# Minibinder design against a Roseobacteraceae response regulator receiver domain

The target is a response regulator receiver domain-containing protein from Roseobacteraceae, and the sequence used may cover just one domain. Its binding site is a helix with several exposed nonpolar side chains, bordered by acidic residues, a short strand and loops.

Target sequence: MRRILVLDDEALIALDLAGVLEDEGFAVCGPYNSVDDALDAIDAHAPDGAILDVNLGQDKTSAPVADRLGQHDIPFAFLTGYEQIDEKLEERHRDRPRLGKPFDRTRIATLVRGMLGN

Starting binder, 94 residues: MKVDHKKIVRLLVKALAKGFAKFEGDDADELYESLMKEVEEVAKELGASDEEVEFARNIVDMMMKQIKESPDSYEALEEFLDSLKEMQKEAESQ

Co-folded model of the target and the binder:
């Protein structure tokens, strides 16, 4: 069973995403709400993929996590909200898949299968 | 061990409803402790695994951080619980 790391600081979004992933046959790594916990999880568990919120609150972004996933060749995608997106994050990872919030099961399934090559 | 998302949602709905009903103040630390206690008690009722309990505790922790930043903690908690109840209905109806 492939494991998908989830990083998002919004509890309902994290819970909803976990439910969709499990319904689609994926295990969930996390969910995590901080860069440090996600980095530790990547190093400890080597997930097969990840879904990252861009903004984690208090002017923090998921950029360090995205960088670490890239270093490990782990595919990942971003979730985006209505808030403005950090242009620096986009430049380094502009070719990564992204999905807007709110999302539904079909869009998440398509995103995850596309990023994992299935 | 796999986590059962339907069980986690049911656990959270019951725990939040019970913890909120017992909460008489506006002290967020007391609310947090009440909710975590209810998670443990409801988890025993539902036969939740250790992994499912940890998942639920993480969700409560994230929710409480969001509520502490809200201008109206009571309203934010009610909206969160209403959203969980809707999620529960969708999961049970397929």
């Amino acid at each position: 069973m492939r494991r998908i790391l989830v990083l998002d600081d919004e509890a309902l979004i994290a819970l909803d995403l976990a439910g969709v992933l499990e319904d689609e046959g994926f295990a969930v790594c996390g969910p995590y709400n901080s860069v440090d916990d996600a980095l530790d999880a990547i190093d400890a568990h080597a997930p097969d993929g990840a879904i990252l919120d861009v903004n984690l609150g208090q002017d923090k972004t998921s950029a360090p996590v995205a960088d670490r996933l890239g270093q490990h060749d782990i595919p990942f995608a971003f979730l985006t909200g209505y808030e403005q997106i950090d242009e620096k994050l986009e430049e380094r990872h502009r070719d990564r898949p992204r999905l807007g919030k709110p999302f539904d099961r079909t869009r998440i399934a398509t995103l995850v299968r596309g990023m994992l090559g299935n | 061990m796999k986590v059962d998302h339907k069980k986690i949602v049911r656990l959270l709905v019951k725990a939040l409803a019970k913890g909120f009903a017992k909460f008489e103040g506006d002290d967020a630390d007391e609310l947090y402790e009440s909710l975590m206690k209810e998670v443990e008690e409801v988890a025993k009722e539902l036969g939740a695994s250790d992994e499912e309990v940890e998942f639920a505790r993480n969700i409560v922790d994230m929710m409480m951080k969001q509520i502490k930043e809200s201008p109206d903690s009571y309203e934010a908690l009610e909206e969160f619980l209403d959203s969980l109840k809707e999620m529960q209905k969708e999961a049970e109806s397929q």

All structures and effects described here come from computational prediction, not measurement. Each design is made from, and compared with, the best one so far, called the reference.

At the start, the binder's helix 3 lies against target Ala11, Leu15, Ala18 and Pro31. Helix 4 covers target Leu12, while helix 1 meets target Leu15 and Gly19.

## 1. His5Phe and Gln66Glu

In the His5Phe, Gln66Glu variant, the predicted interaction with the target is preserved. Binder His5, in helix 1, hydrogen-bonds to the backbone of target Leu15 and rests on Gly19. Phenylalanine gives up that bond but covers target Leu15, Ala18, Gly19 and Glu22, with a backbone hydrogen bond to Glu22, apparently an even trade. In helix 3, Glu66 keeps glutamine's contacts with target Glu10 and the Ala11 backbone.

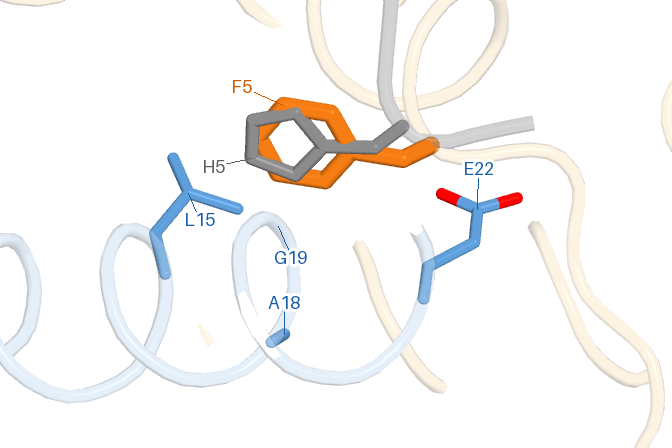
His5Phe beside target Leu15, Ala18, Gly19 and Glu22, with the old side chain gray, the new one orange and target residues blue. Only one of the repeated predictions is pictured each time, with dashes for its possible hydrogen bonds; a bond that most other predictions lack is treated as absent in the text.

## 2. His5Gln, Lys65Ser and Gln66Glu

With His5Gln, Lys65Ser and Gln66Glu introduced, the binder's predicted affinity holds steady. Gln5 reproduces histidine's contacts and adds a backbone hydrogen bond to target Glu22. Position 65 only grazes target Asn33 as either residue, and Glu66 again stands in for glutamine.

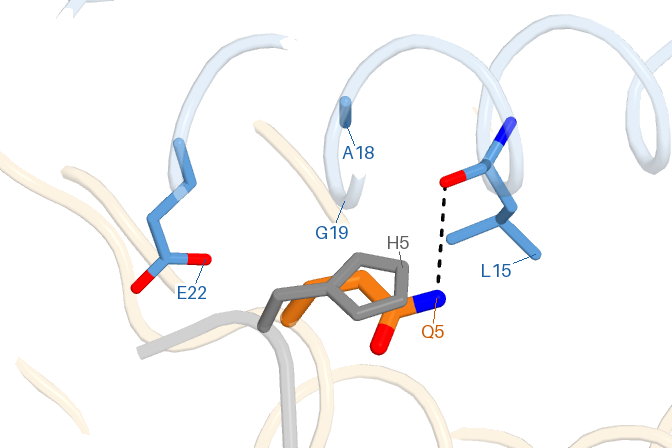
His5Gln with target Leu15, Ala18, Gly19 and Glu22.

## 3. Asp4Phe, Leu12Lys and Phe80Tyr

For Asp4Phe, Leu12Lys and Phe80Tyr together, predicted binding worsens sharply, and no reliable complex emerges. In the reference, binder Asp4 and Leu12 hardly reach the target, while Phe80 in helix 4 sits on target Ala11 and Leu12. A charge near target Leu15 or a hydroxyl on the ring could disturb this nonpolar region, but the cause cannot be isolated.

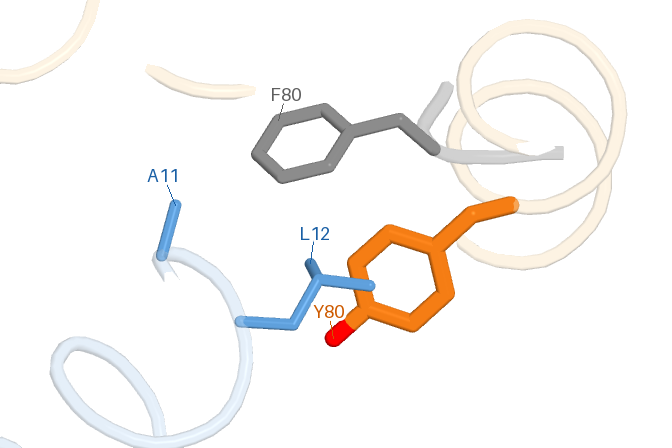
Phe80Tyr, laid onto the earlier design's pose, with target Ala11 and Leu12.

## 4. His5Tyr and Ile8Leu

The His5Tyr, Ile8Leu variant keeps its modelled interaction about level. Tyr5 lies on target Leu15 and Gly19 without histidine's hydrogen bond. Leu8, also in helix 1, presses on target Leu15, which isoleucine only brushes. The added nonpolar contact may offset the lost bond.

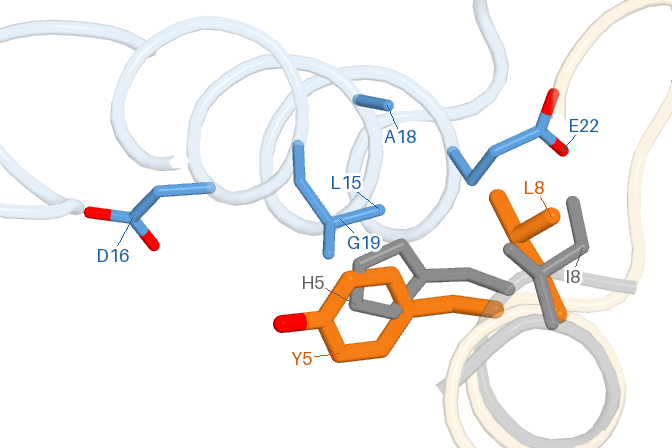
His5Tyr and Ile8Leu with target Leu15, Asp16, Ala18, Gly19 and Glu22.

## 5. Val3Ser, His5Gln and Phe80Arg

With Val3Ser, His5Gln and Phe80Arg, predicted affinity falls. Gln5 keeps histidine's contacts and is tolerated in design 2, so suspicion rests on the other two. Ser3 loses a marginal contact with target Glu22. Arg80 leaves target Ala11 and scarcely meets Leu12, and binder Gln66 loses its hydrogen bond to Ala11. Exchanging a ring for a charge over this nonpolar patch is the likelier cost.

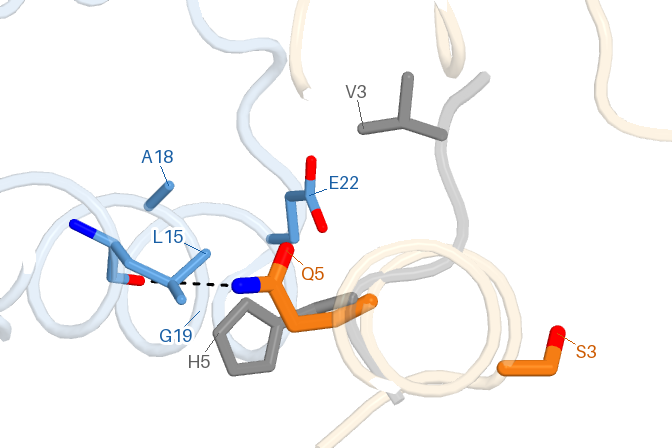
His5Gln and Val3Ser with target Leu15, Ala18, Gly19 and Glu22.

## 6. Leu12Ile and Glu69Tyr

After Leu12Ile and Glu69Tyr, predicted binding holds. Before and after, binder position 12 only skims target Leu15, and position 69 only skims target Gln58. Both seem too peripheral for these changes to matter.

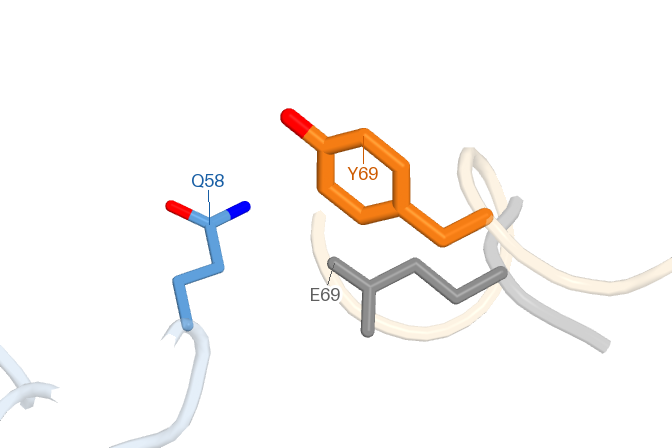
Glu69Tyr with target Gln58.

## 7. Phe55Trp and Gln66Phe

In the Phe55Trp, Gln66Phe variant, the predicted interaction is greatly weakened, with no dependable placement on the target. Binder Phe55, in helix 3, normally fits against target Leu15, Ala18 and Pro31. Tryptophan may be too large there, and a phenylalanine side chain cannot make Gln66's hydrogen bond to target Ala11. Either could be responsible.

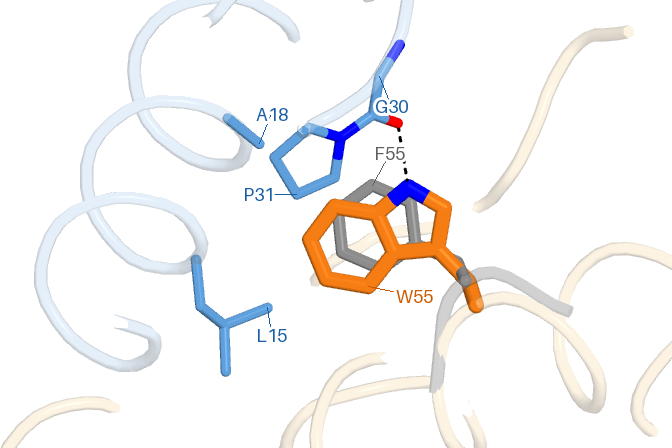
Phe55Trp with target Leu15, Ala18, Gly30 and Pro31.

## 8. His5Ile and Asp61Pro

With His5Ile and Asp61Pro in place, computed affinity stays about the same. Ile5 trades the bond to target Leu15 for contact with Ala18, Gly19 and Glu22, including a backbone hydrogen bond to Glu22. Position 61 remains at the fringe near target Asn33, and binder Asn58 gains a hydrogen bond to the target Pro31 backbone. Proline usually strains a helix, yet no net penalty appears.

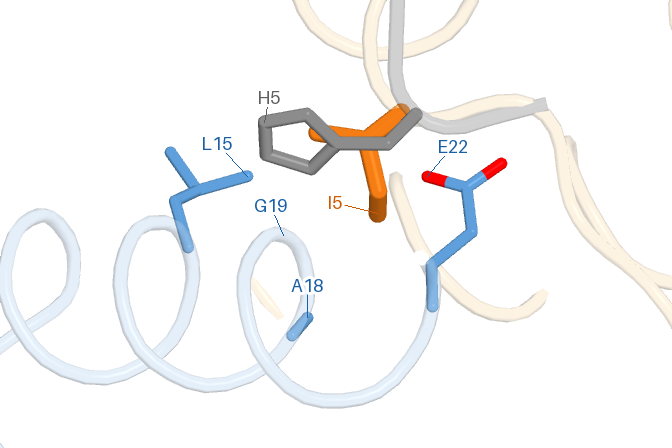
His5Ile with target Leu15, Ala18, Gly19 and Glu22.

## 9. Val3Ser, Gln66Arg and Leu84Gln

Combining Val3Ser, Gln66Arg and Leu84Gln makes predicted binding much worse, leaving the pose uncertain. Arginine might seem suited to target Asp9 and Glu10, but it may be too long to keep glutamine's bond to the Ala11 backbone. Gln84 also puts a polar group where binder Leu84 meets target Leu12.

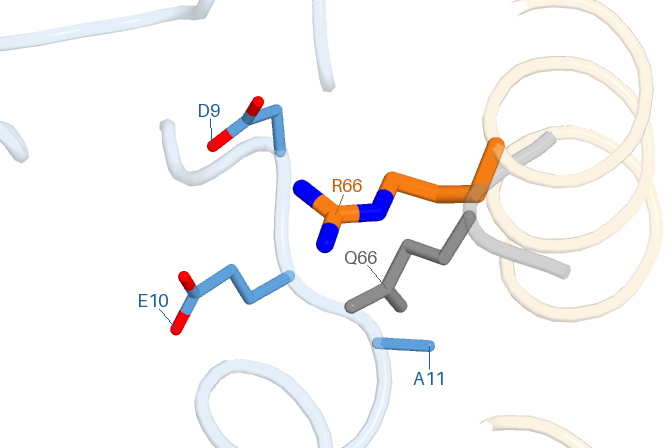
Gln66Arg with target Asp9, Glu10 and Ala11.

## 10. Val9Ala, Phe55Trp and Asp61Glu

The Val9Ala, Phe55Trp, Asp61Glu variant has a far weaker predicted interaction and no trustworthy pose. Alanine shortens a side chain that touches target Leu15, while position 61 is marginal in the reference. Trp55 is shared with design 7, which strengthens the suspicion that it fits poorly.

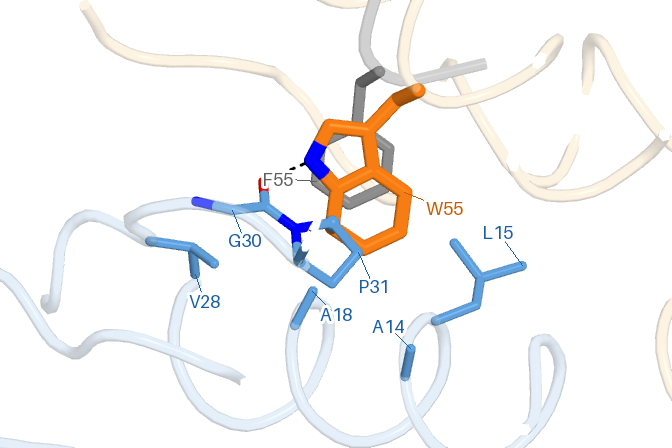
Phe55Trp with target Ala14, Leu15, Ala18, Val28, Gly30 and Pro31.

## 11. Phe55Trp, Lys65Gln and Met87Lys

With Phe55Trp, Lys65Gln and Met87Lys, expected affinity drops. Trp55 keeps target Ala18 but leaves Leu15 and Pro31 for Glu22 and Val28, and binder His5 loses its hydrogen bond. In helix 4, Lys87 forms a salt bridge with target Asp16 and touches Leu12, but gives up methionine's contact with Leu15. Gln65 stays peripheral. The new charge pair apparently cannot make up for uncovering target Leu15.

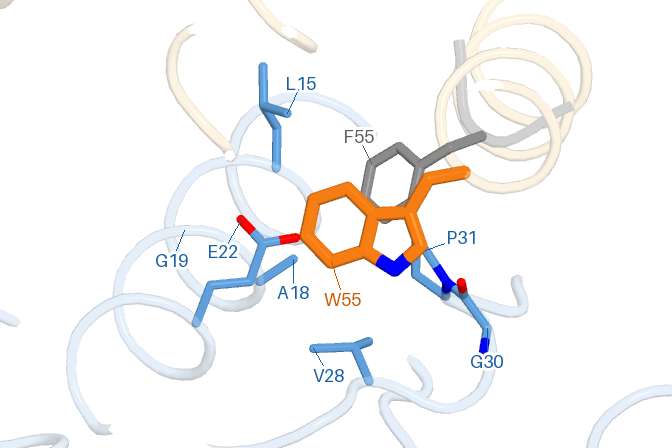
Phe55Trp with target Leu15, Ala18, Gly19, Glu22, Val28, Gly30 and Pro31.

## 12. His5Met and Met62Ile

For His5Met with Met62Ile, predicted binding improves greatly. Ile62, in helix 3, keeps methionine's contacts with target Asp9, Ala11 and Asn33 and adds Glu10 and Pro31. Its compact, branched shape may sit better between these loops. Met5 exchanges the bond to target Leu15 for packing on Ala18, Gly19 and Glu22, and binder Val3 settles against Glu22.

Similar packing by Ile5 brings no gain in design 8, which points toward Ile62 without proving it. Both mutations are carried forward in the new reference.

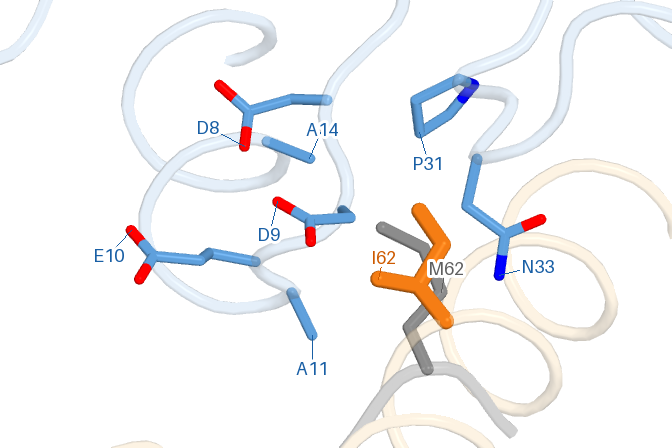
Met62Ile with target Asp8, Asp9, Glu10, Ala11, Ala14, Pro31 and Asn33.

## 13. Ile62Leu, Glu69Arg and Leu84Arg

In the Ile62Leu, Glu69Arg, Leu84Arg variant, the modelled interaction is severely weakened, and the binder finds no convincing position. Leucine branches differently and may not match isoleucine's fit. Arg69 replaces a glutamate that hydrogen-bonds to target Gln58 in this reference, and Arg84 brings a charge near target Leu12 and Leu15. Any of these could contribute.

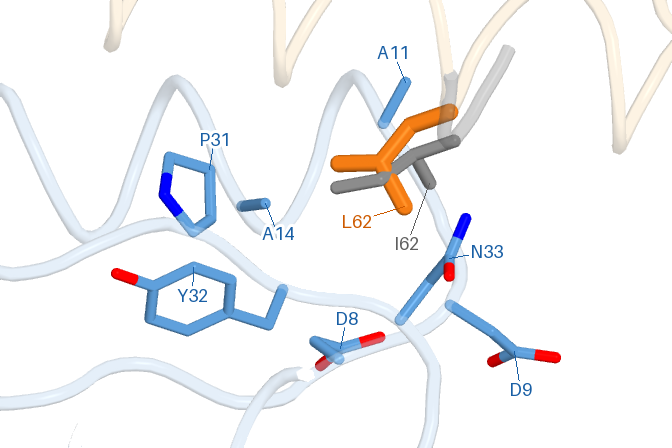
Ile62Leu with target Asp8, Asp9, Ala11, Ala14, Pro31, Tyr32 and Asn33.

## 14. Lys2Ile, Asp61Pro and Phe80Val

With Lys2Ile, Asp61Pro and Phe80Val introduced, predicted affinity declines. Ile2, in the N-terminal loop, keeps target Met1 and adds Ala27, while Pro61 is marginal, as in design 8. Val80 no longer makes steady contact with target Ala11 or Leu12. This is the probable loss, suggesting that position 80 needs reach as well as nonpolar character.

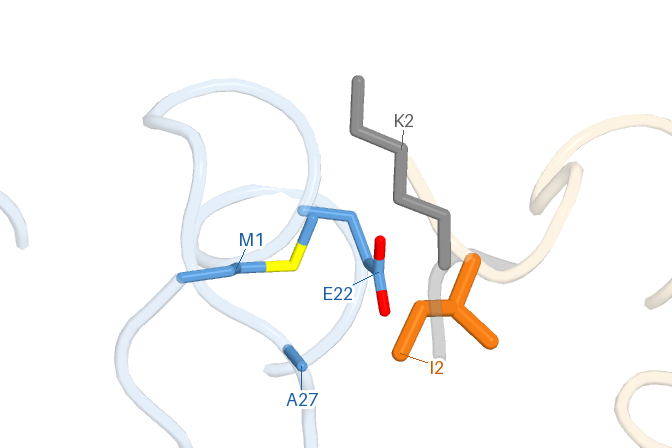
Lys2Ile with target Met1, Glu22 and Ala27.

## 15. Val3Tyr, Gln66Tyr and Phe80Tyr

Together, Val3Tyr, Gln66Tyr and Phe80Tyr worsen predicted binding. Tyr3 stays on target Glu22 and adds a hydrogen bond to the Val28 backbone, though binder Lys2 leaves target Met1. Tyr80 retains phenylalanine's contacts. Tyr66 loses both target Glu10 and the bond to Ala11, making it the most plausible cause.

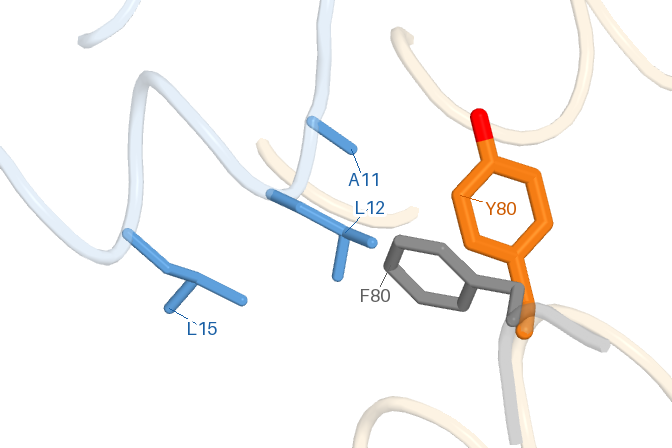
Phe80Tyr with target Ala11, Leu12 and Leu15.

## 16. Met1Ser, Lys2His and Ile59Phe

In the Met1Ser, Lys2His, Ile59Phe variant, the predicted interaction is greatly strengthened. Ile59, in helix 3, touches target Leu15 and Pro31, whereas Phe59 spreads across Ala11, Leu12 and Leu15, a nonpolar surface well suited to a ring. Binder Ile62 also gains target Tyr32.

At the N-terminus, Ser1 replaces a barely engaged methionine and hydrogen-bonds to target Glu22. His2 also bonds to Glu22, keeping target Met1 and adding Ala27. Central packing and polar anchoring may both help, and all three mutations enter the new reference.

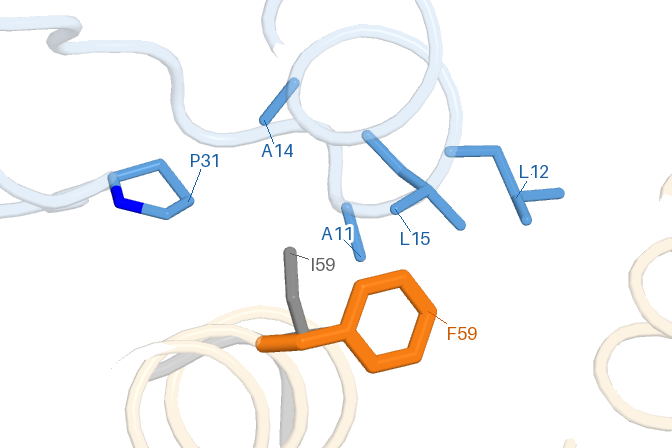
Ile59Phe with target Ala11, Leu12, Ala14, Leu15 and Pro31.

## 17. Val9Thr, Phe55Thr and Leu84Ile

With Val9Thr, Phe55Thr and Leu84Ile, predicted affinity falls steeply. Thr55 loses target Leu15, Ala18 and Pro31 and only grazes Gly30. Binder His2 and Val3 also lose part of the hold on target Glu22. Position 9 stays marginal and Ile84 keeps target Leu12 while adding Leu15, so removal of the ring at 55 is the likeliest explanation.

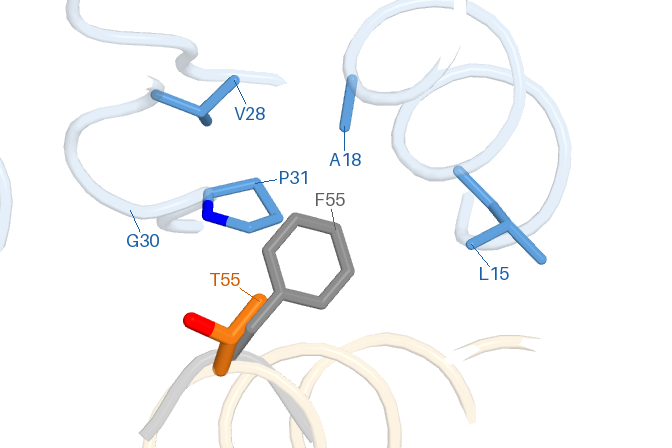
Phe55Thr with target Leu15, Ala18, Val28, Gly30 and Pro31.

## 18. Phe55Tyr, Phe59Val and Gln66Met

After Phe55Tyr, Phe59Val and Gln66Met, computed binding is far worse. Tyr55 keeps target Ala18 and Pro31 but swaps Leu15 for Val28. The small Val59 hardly reaches the surface that phenylalanine covers. Met66 is close to glutamine in size but lacks its amide, and makes no lasting contact. With three positions compromised, none can be singled out.

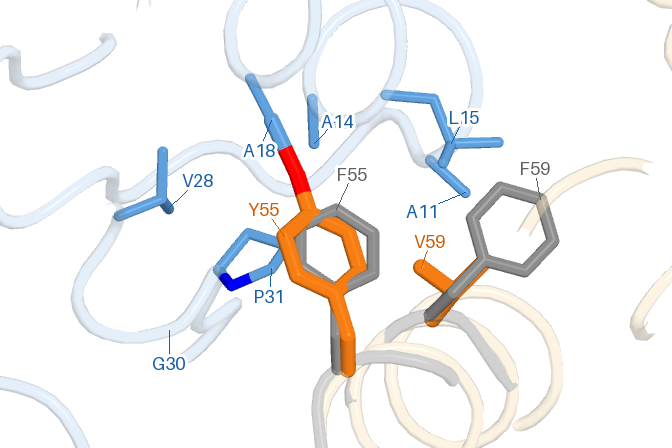
Phe55Tyr and Phe59Val with target Ala11, Ala14, Leu15, Ala18, Val28, Gly30 and Pro31.

## 19. Leu46Met and Ser83Lys

The Leu46Met, Ser83Lys variant preserves the predicted interaction. Position 46, in helix 2, stays off the interface. Lys83 touches target Leu12 as serine does, perhaps through its aliphatic stem. Neither mutation is kept.

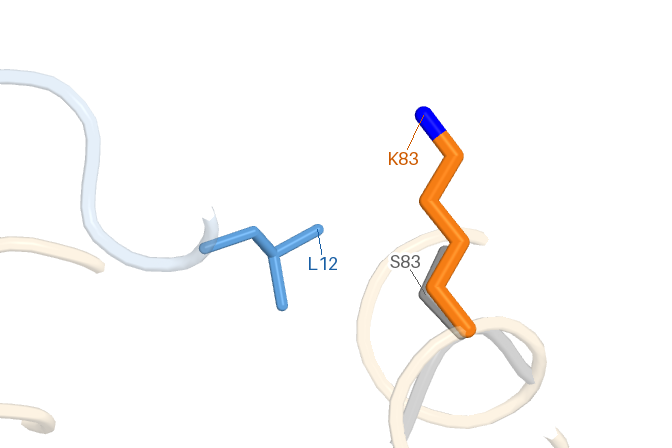
Ser83Lys with target Leu12.

## What the target wants from a binder

The best design is design 16, which carries Met1Ser, Lys2His, His5Met, Ile59Phe and Met62Ile. It is predicted to bind far better than the start, with a confidently modelled interface.

Final sequence: SHVDMKKIVRLLVKALAKGFAKFEGDDADELYESLMKEVEEVAKELGASDEEVEFARNFVDIMMKQIKESPDSYEALEEFLDSLKEMQKEAESQ

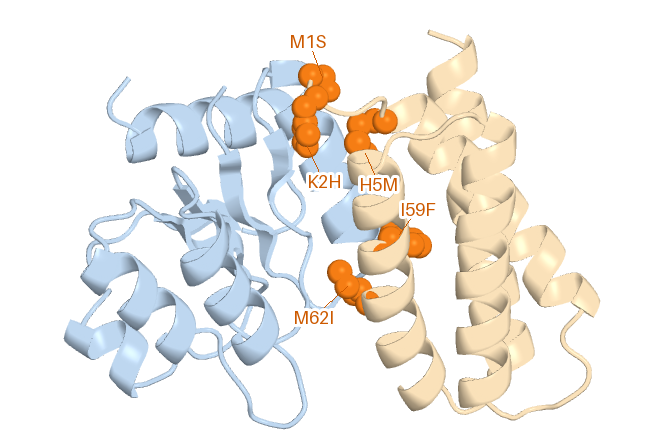
The final complex, with the target pale blue, the binder pale orange and side chains that differ from the start as orange spheres.

Because every design combines mutations, preferences at single positions are inferences. The predictions favor broad nonpolar coverage of target Ala11, Leu12, Leu15, Ala18 and Pro31. Binder Phe55, Phe59 and Phe80 supply it, supported by Leu84 and Met87, while the branched Ile62 fits against target Asp9 to Ala11 and Pro31 to Asn33.

Around that core, they favor hydrogen-bonding side chains: Ser1 and His2 for target Glu22, Asn58 for the Gly30 backbone, and glutamine or glutamate at 66 for the Ala11 backbone. Binder position 5 accepts varied residues, with methionine in the best design, and positions 46, 61, 65 and 83 appear tolerant.

The predictions argue against replacing Phe55, even with another aromatic, and against small residues at 59 or 80. They also disfavor arginine at 80 or 84, a polar residue at 84, and aromatic, methionine or arginine side chains at 66. A new salt bridge or edge contact does not appear to compensate for lost packing on the target's nonpolar helix face.